The target was thioredoxin from Marinobacterium rhizophilum: MSDQVNSVSDANFAQEVLASELPVVVDFWAPWCKPCEDVAPVVASLAQTYAGKVRFVKLNVDENPQITGEMGIRGLPTLMLLRDGEVVNTKVGALPAAQMTAWLDGRLAAG

The starting binder was a nanobody (VHH) of 113 residues: QVQLQESGGGLVQPGGSLRLSCAASGTTVSLKVMGWYRQAPGKERELVASISRGRITVYAESVEGRFTISRDNVKNTLYLQMNSLKPEDTAMYYCRDINTDSWGQGTQVTVSS

Computed backbone of the complex, before any changes:
Amino acid sequence: MSDQVNSVSDANFAQEVLASELPVVVDFWAPWCKPCEDVAPVVASLAQTYAGKVRFVKLNVDENPQITGEMGIRGLPTLMLLRDGEVVNTKVGALPAAQMTAWLDGRLAAG
Amino acid sequence: QVQLQESGGGLVQPGGSLRLSCAASGTTVSLKVMGWYRQAPGKERELVASISRGRITVYAESVEGRFTISRDNVKNTLYLQMNSLKPEDTAMYYCRDINTDSWGQGTQVTVSS
């Protein structure tokens, strides 16, 4: 169970995401978001594949309005890659694992 | 070594304003996730506001709309503008470099009654 996709919140986002030494993918979701259910297992699988290279976390937008507003989240699911306290890229909508892998590998290599 | 020196605290009436400053050395505030934390007597230290390298800001719900975090990259200084102060804002306020987990010594803010 070492590759869990942990929840983050307004209270710990700065520490767990922005100050992370690893790049972080944030899964913005809500309980009412049906496509978010399809993304969750993909994100969990990628968390295992990228263990030690990329952190994957999730943030419930209903419970965390400060970060949701600051990041301009308009649609769900939204997957956001952050590195060194900056947003690197944003993907709105469910993506297959192969597309996510290609996306992450490209961004990690580009630096 | 990272050194953080807070200033600007004091005694103020409800509804008043203060600006806290945190002069930094041994770190570059524009390249770090910097934060203000506070601790009231008998309470745990809590995040008040943070700002990232990419200017992503996070505010505690209790201060949103009243407090503004900012920085001056030339002076290497972090600020917290505190408006519409309330008695519940009374606390010791700390500057933190979150990347290095380095803390200042704190500055007291007291909002009377």

The site lay mostly on the target's helices, around Gln15, Leu18 and Ala19 and around Gln66, Ile67, Glu70 and Met71. It extended to a loop holding Asp84 and Gly85 and to the strand that follows, including Glu86. The nanobody approached mainly with CDR2, with further contacts from CDR1, CDR3 and the framework. Residues are numbered sequentially along each chain, not by an antibody scheme.

Nothing here was measured: the structures were computed, and each effect on binding reflects how a structure prediction model judged the interface. Each variant was built on the running best, initially the starting design, and compared with it.

## Variant 1: S52N

The thing to know about S52N is that it was predicted to weaken the interaction severely. The binder's Ser52, in CDR2, had rested against the target's Leu18 and Gly85 and made a hydrogen bond to the Gly85 backbone. With asparagine there, the binder could not be placed reliably on the target. Asparagine can also form hydrogen bonds, but its amide is bulkier and reaches farther than a serine hydroxyl, so it may not have fitted the same gap. Serine stayed.

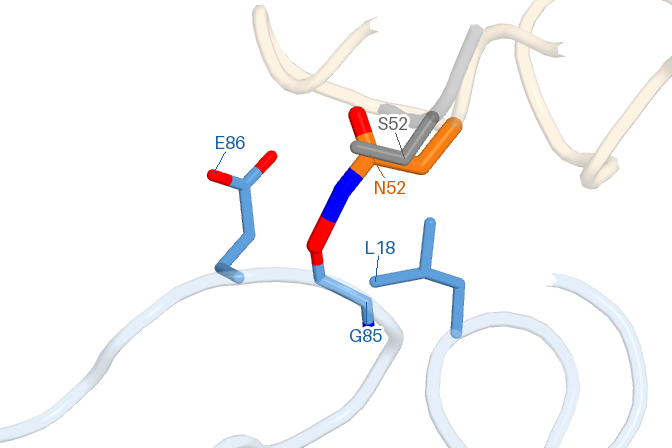
S52N near Leu18, Gly85 and Glu86, with the old side chain in gray, the new one in orange and the target's residues in blue. Only one of the repeated predictions is pictured each time, with dashes for its possible hydrogen bonds; some don't hold up in repeat predictions, and the text doesn't count them.

## Variant 2: G54Y

If G54Y was made, binding was expected to be far poorer. Gly54 in the binder's CDR2 had joined the target's Gly85 through a backbone-to-backbone hydrogen bond, and the tyrosine variant had no dependable docked position. Glycine allows close approaches and backbone angles that other residues find difficult. A large aromatic side chain could have crowded the target's loop or reshaped the binder's own turn. The replacement was dropped.

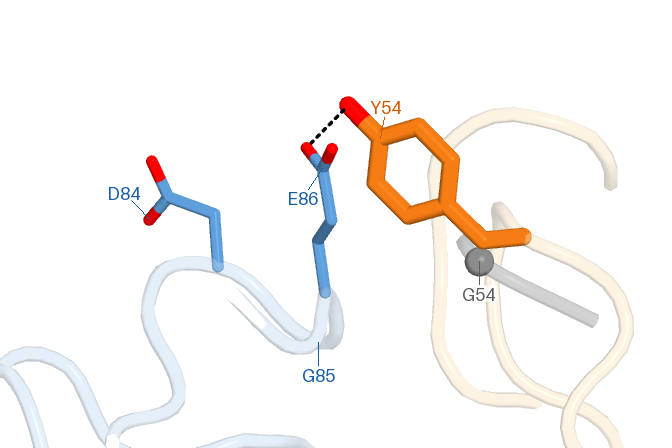
G54Y beside the target's Asp84, Gly85 and Glu86.

## Variant 3: S52V

Once S52V was introduced, the binder was predicted to hold the target much more loosely, and its placement became uncertain. Valine might seem a reasonable neighbor for the target's Leu18, but it is branched and has no hydroxyl to bond with the Gly85 backbone. Together with the asparagine result, this suggested that binder position 52 needed to be both small and polar. The starting design remained the running best.

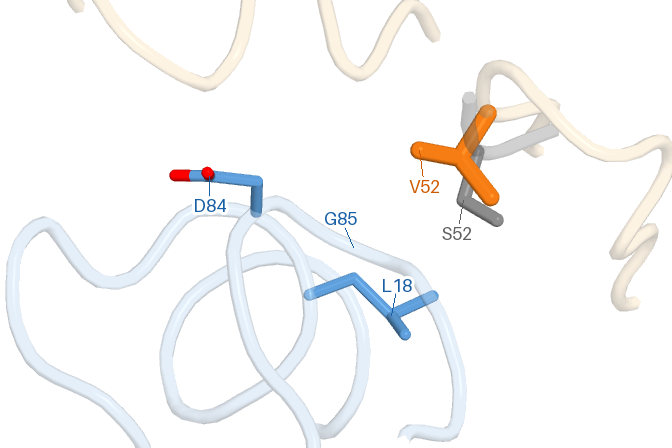
S52V with the target's Leu18, Asp84 and Gly85.

## Variant 4: V33L+N99Y

Think of V33L+N99Y as a major downgrade to predicted binding. The binder's Val33, in CDR1, had lain against the target's Leu18 and Ala19, while Asn99 in CDR3 also touched Ala19. No trustworthy complex emerged for the variant. Both replacements added bulk around the same small alanine, which may have held the two surfaces apart. Because they came together, neither could be blamed individually, and neither was kept.

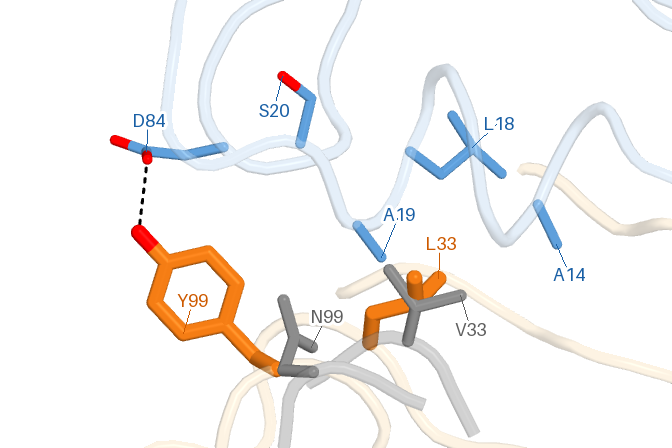
V33L+N99Y around the target's Ala14, Leu18, Ala19, Ser20 and Asp84.

## Variant 5: R96N

Introducing R96N brought a steep decline in predicted binding. Arg96 in the binder's CDR3 had formed a hydrogen bond with the target's Gln15, and with asparagine the model could not settle on a binding arrangement. Arginine carries its hydrogen bond donors at the end of a long, flexible chain. The much shorter asparagine probably could not span the same distance, although the lost charge might also have mattered. Arginine was retained.

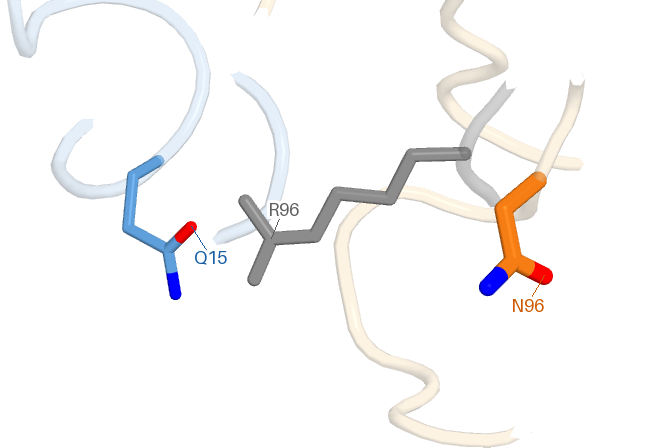
R96N and the target's Gln15.

## Variant 6: R53P

The thing to know about R53P is that it strengthened the modelled interaction. Arg53 in the binder's CDR2 had leaned on the target's Glu86 and formed a salt bridge with it. Proline gave that up and only grazed Asp84, Gly85 and Glu86, so the contacts did not explain the gain.

One possibility is that proline, whose ring restricts the backbone, favored a loop shape that presented the binder's Ser52 and Gly54 to the target's Gly85. Salt bridges exposed to water also often contribute less than their appearance suggests. The R53P variant became the running best.

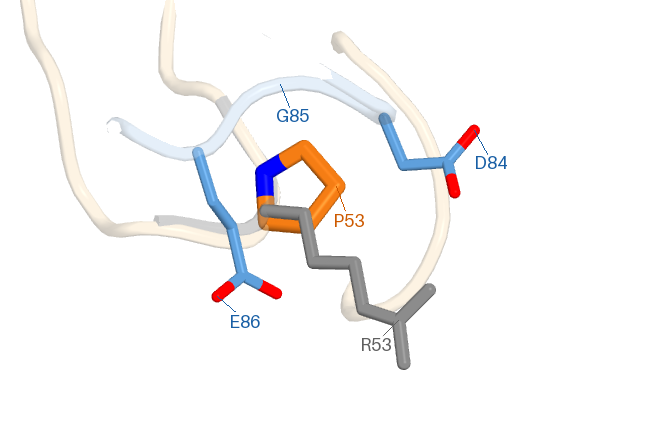
R53P next to the target's Asp84, Gly85 and Glu86.

## Variant 7: P53S+T57S

With P53S+T57S in place, binding was expected to be much poorer. The binder's Ser53 gained a hydrogen bond to the backbone of the target's Asp84, which proline had only brushed. Farther along CDR2, Thr57 had bonded to the target's Glu70 through both its backbone and its side chain, whereas Ser57 kept just the backbone bond.

Both replacements would tend to make the loop more flexible, a possible cost that the new bond did not offset. Their separate effects could not be told apart, and the running best kept Pro53 and Thr57.

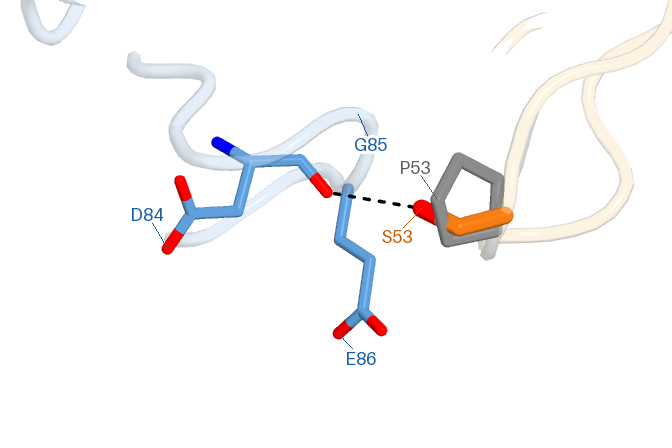
The P53S replacement with the target's Asp84, Gly85 and Glu86.

## Variant 8: S52T+T57A

Once it carried S52T+T57A, the binder was predicted to bind far more loosely. No convincing arrangement was found on the target. Threonine preserved the hydroxyl at binder position 52 but added a methyl group in the space by the target's Leu18 and Gly85. Alanine at binder position 57 removed both the branching and the hydroxyl that had bonded to Glu70. Crowding at 52 would agree with the earlier results, though this pair could not establish it. Both replacements were discarded.

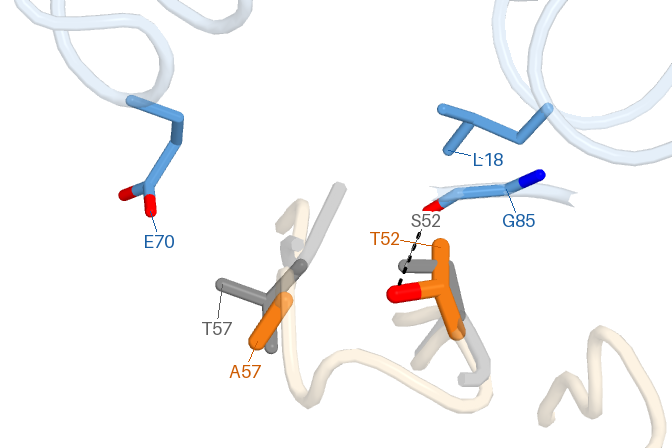
S52T+T57A with the target's Leu18, Glu70 and Gly85.

## Variant 9: I56Q

I56Q amounted to a large downgrade in computed binding. The binder's Ile56, in CDR2, had nestled against the target's Leu18, Glu70 and Met71, and the glutamine variant could not be docked with any certainty. Leucine and methionine offer a greasy surface well suited to isoleucine. A polar amide there would probably have to shed water without finding good hydrogen bond partners in return. Isoleucine stayed.

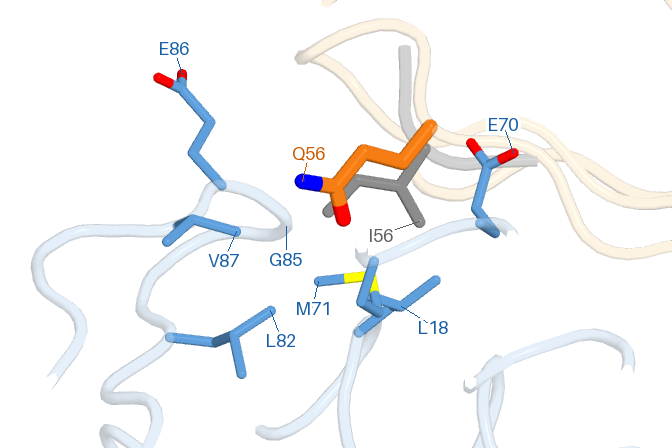
I56Q laid onto the earlier design's pose, near the target's Leu18, Glu70, Met71 and Val87.

## Variant 10: I56N

Introducing I56N produced a sharp fall in predicted binding. Again the binder's position on the target was left unresolved. Asparagine is closer to isoleucine in length than glutamine is, but it still offered an amide to the target's Leu18 and Met71. The two results suggested that shortening a polar side chain could not make up for lost hydrophobic contact. The running best was unchanged.

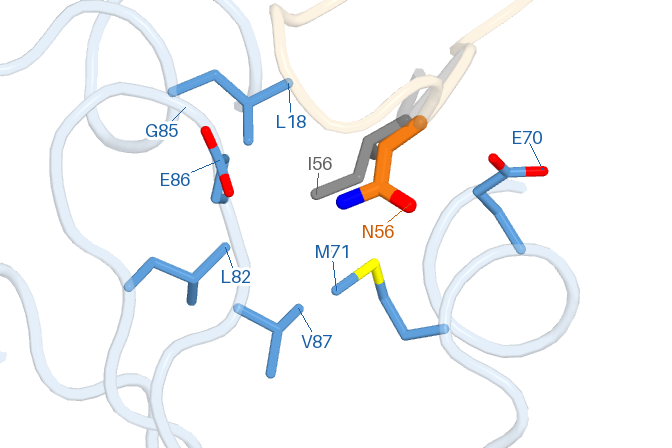
I56N superimposed on the earlier design's pose, with the target's Leu18, Glu70, Met71 and Leu82.

## Variant 11: I56L+N99R

The thing to know about I56L+N99R is that it greatly weakened the predicted interaction. The binder's Leu56 met the same target residues as isoleucine had: Leu18, Glu70 and Met71. Arg99 went well beyond asparagine's touch on the target's Ala19, bonding to the backbones of Ala19 and Ser20, lying against Glu21 and forming a salt bridge with Asp84.

Elsewhere, however, the binder's Ser52 lost contact with Leu18, and Gly54 lost its backbone bond to Gly85. Either the differently branched leucine or the long arginine may have shifted CDR2 out of position. The added contacts apparently did not compensate, and the pair was set aside.

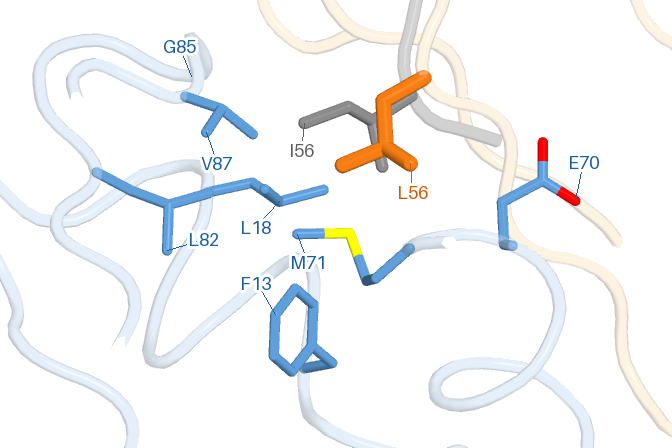
The I56L replacement among the target's Phe13, Leu18, Glu70 and Met71.

## Variant 12: P53N

If P53N was made, binding was predicted to be poorer. Where proline had made only glancing contact, the binder's Asn53 formed a hydrogen bond to the backbone of the target's Asp84. At the same time, the backbone bond between the binder's Gly54 and the target's Gly85 disappeared. As a single replacement, this supported the idea that position 53 mattered more for shaping the loop than for its own contacts. Proline was kept.

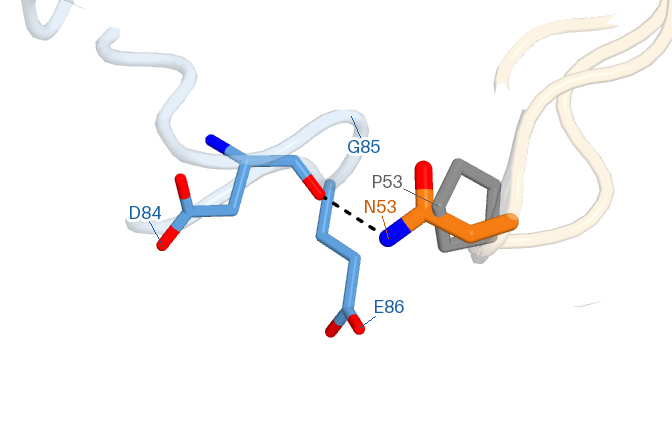
P53N alongside the target's Asp84, Gly85 and Glu86.

## Variant 13: I56R+V58I

Once I56R+V58I was in place, the binder was expected to grip the target much more weakly. The prediction gave no reliable complex. Arginine put a long, charged side chain where the binder's Ile56 had covered the target's Leu18 and Met71, and the nearby Glu70 was evidently no rescue. V58I enlarged the CDR2 residue that sat against the target's Ile67. The earlier polar replacements made position 56 the likelier cause, but V58I was never tested alone. Neither was carried forward.

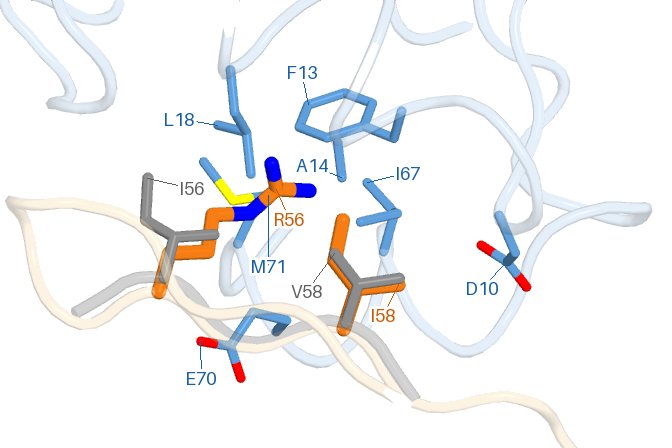
I56R+V58I laid onto the earlier design's pose, with the target's Leu18, Ile67, Glu70 and Met71.

## Variant 14: T57I+Y59N

Think of T57I+Y59N as an upgrade to predicted binding. The binder's Ile57 kept the backbone hydrogen bond to the target's Glu70 and gave up the one made by threonine's side chain. At binder position 59, also in CDR2, tyrosine and asparagine alike only skimmed the target's Gln66.

No new contact accounted for the improvement. Isoleucine shares threonine's branching next to the backbone, which serine and alanine lack, and so may have preserved an extended shape facing Glu70. The gain could still have come from either replacement or both. The pair joined Pro53 in the new running best.

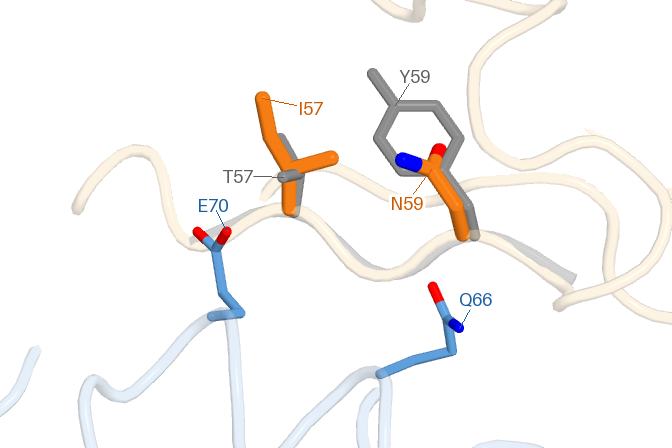
T57I+Y59N with the target's Gln66 and Glu70.

## Variant 15: G54M+I56V

Introducing G54M+I56V led to a large decline in modelled binding. In the running best, the binder's Gly54 bonded to the backbone of the target's Gly85, and Ile56 now touched Leu18 and Met71 but no longer Glu70. The variant's docking was too uncertain to read contacts from. Methionine, like tyrosine before it, added a side chain where there may have been no room, while valine offered less hydrophobic surface than isoleucine. Either could have been responsible, and both were dropped.

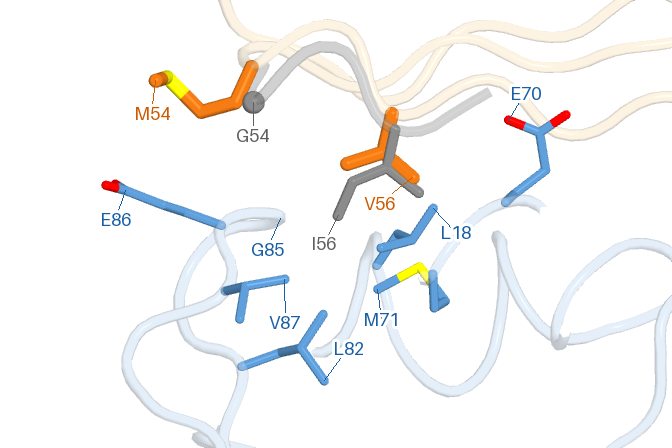
G54M+I56V near the target's Leu18, Met71, Gly85 and Glu86.

## Variant 16: S52D+V58T

The thing to know about S52D+V58T is that it was predicted to weaken the interaction drastically. The binder again lacked a well-defined position on the target. Aspartate at binder position 52 replaced a small hydroxyl with a larger, negatively charged group, facing Leu18 and an already acidic stretch around Gly85. Threonine at 58 kept valine's shape but brought a hydroxyl to the target's hydrophobic Ile67. Both were plausible mismatches, their shares unknown, and the running best stood.

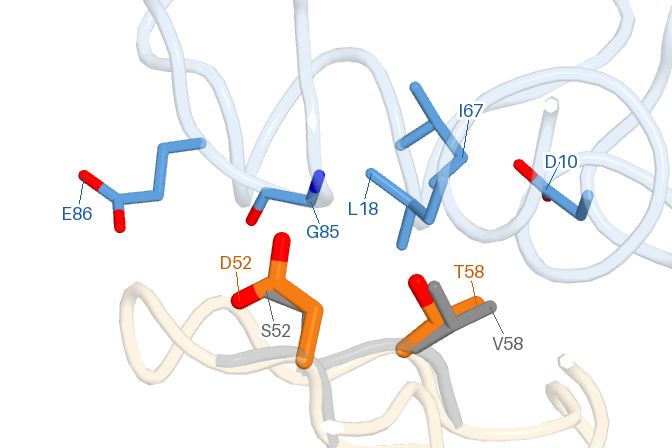
S52D+V58T superimposed on the earlier design's pose, with the target's Leu18, Ile67, Gly85 and Glu86.

## What this target wants

The best design overall carried R53P+T57I+Y59N. It was predicted to bind far better than the starting design, with a confidently modelled interface.

Its sequence was: QVQLQESGGGLVQPGGSLRLSCAASGTTVSLKVMGWYRQAPGKERELVASISPGRIIVNAESVEGRFTISRDNVKNTLYLQMNSLKPEDTAMYYCRDINTDSWGQGTQVTVSS

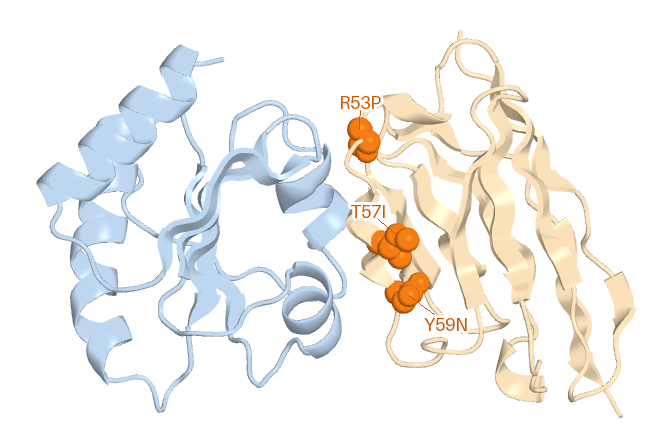
The whole final complex, with the target in pale blue, the binder in pale orange and the side chains that differ from the start as orange spheres.

The predictions favored a CDR2 that fitted closely against the target's Gly85. That meant a small hydroxyl at binder position 52, glycine at 54 for the backbone bond, and proline between them, which in the final model rested against Gly85 itself.

They also favored hydrophobic cover for the target's helices: the binder's Ile56 on Leu18 and Met71, Val58 on Ile67, Val33 on Leu18 and Ala19, and Ile98 on Gln15 and Ala19. Of these, only position 56 was tested alone. The long Arg96 was preferred for reaching the target's Gln15, while Asn99 by Ala19 and the framework's Glu64 by Gln66 completed the interface. Binder position 57 kept its backbone bond to Glu70 and could do without a side-chain bond, at least as isoleucine paired with Asn59.

The predictions argued against added bulk at 52 or 54, polar side chains at 56 and shortening Arg96 to asparagine, and both variants that enlarged Asn99 fared badly alongside other replacements. New hydrogen bonds or salt bridges to the target's Asp84 never came with a predicted gain. On this surface, the predictions favored preserving the loop's shape and backbone bonds over adding polar contacts at the edge.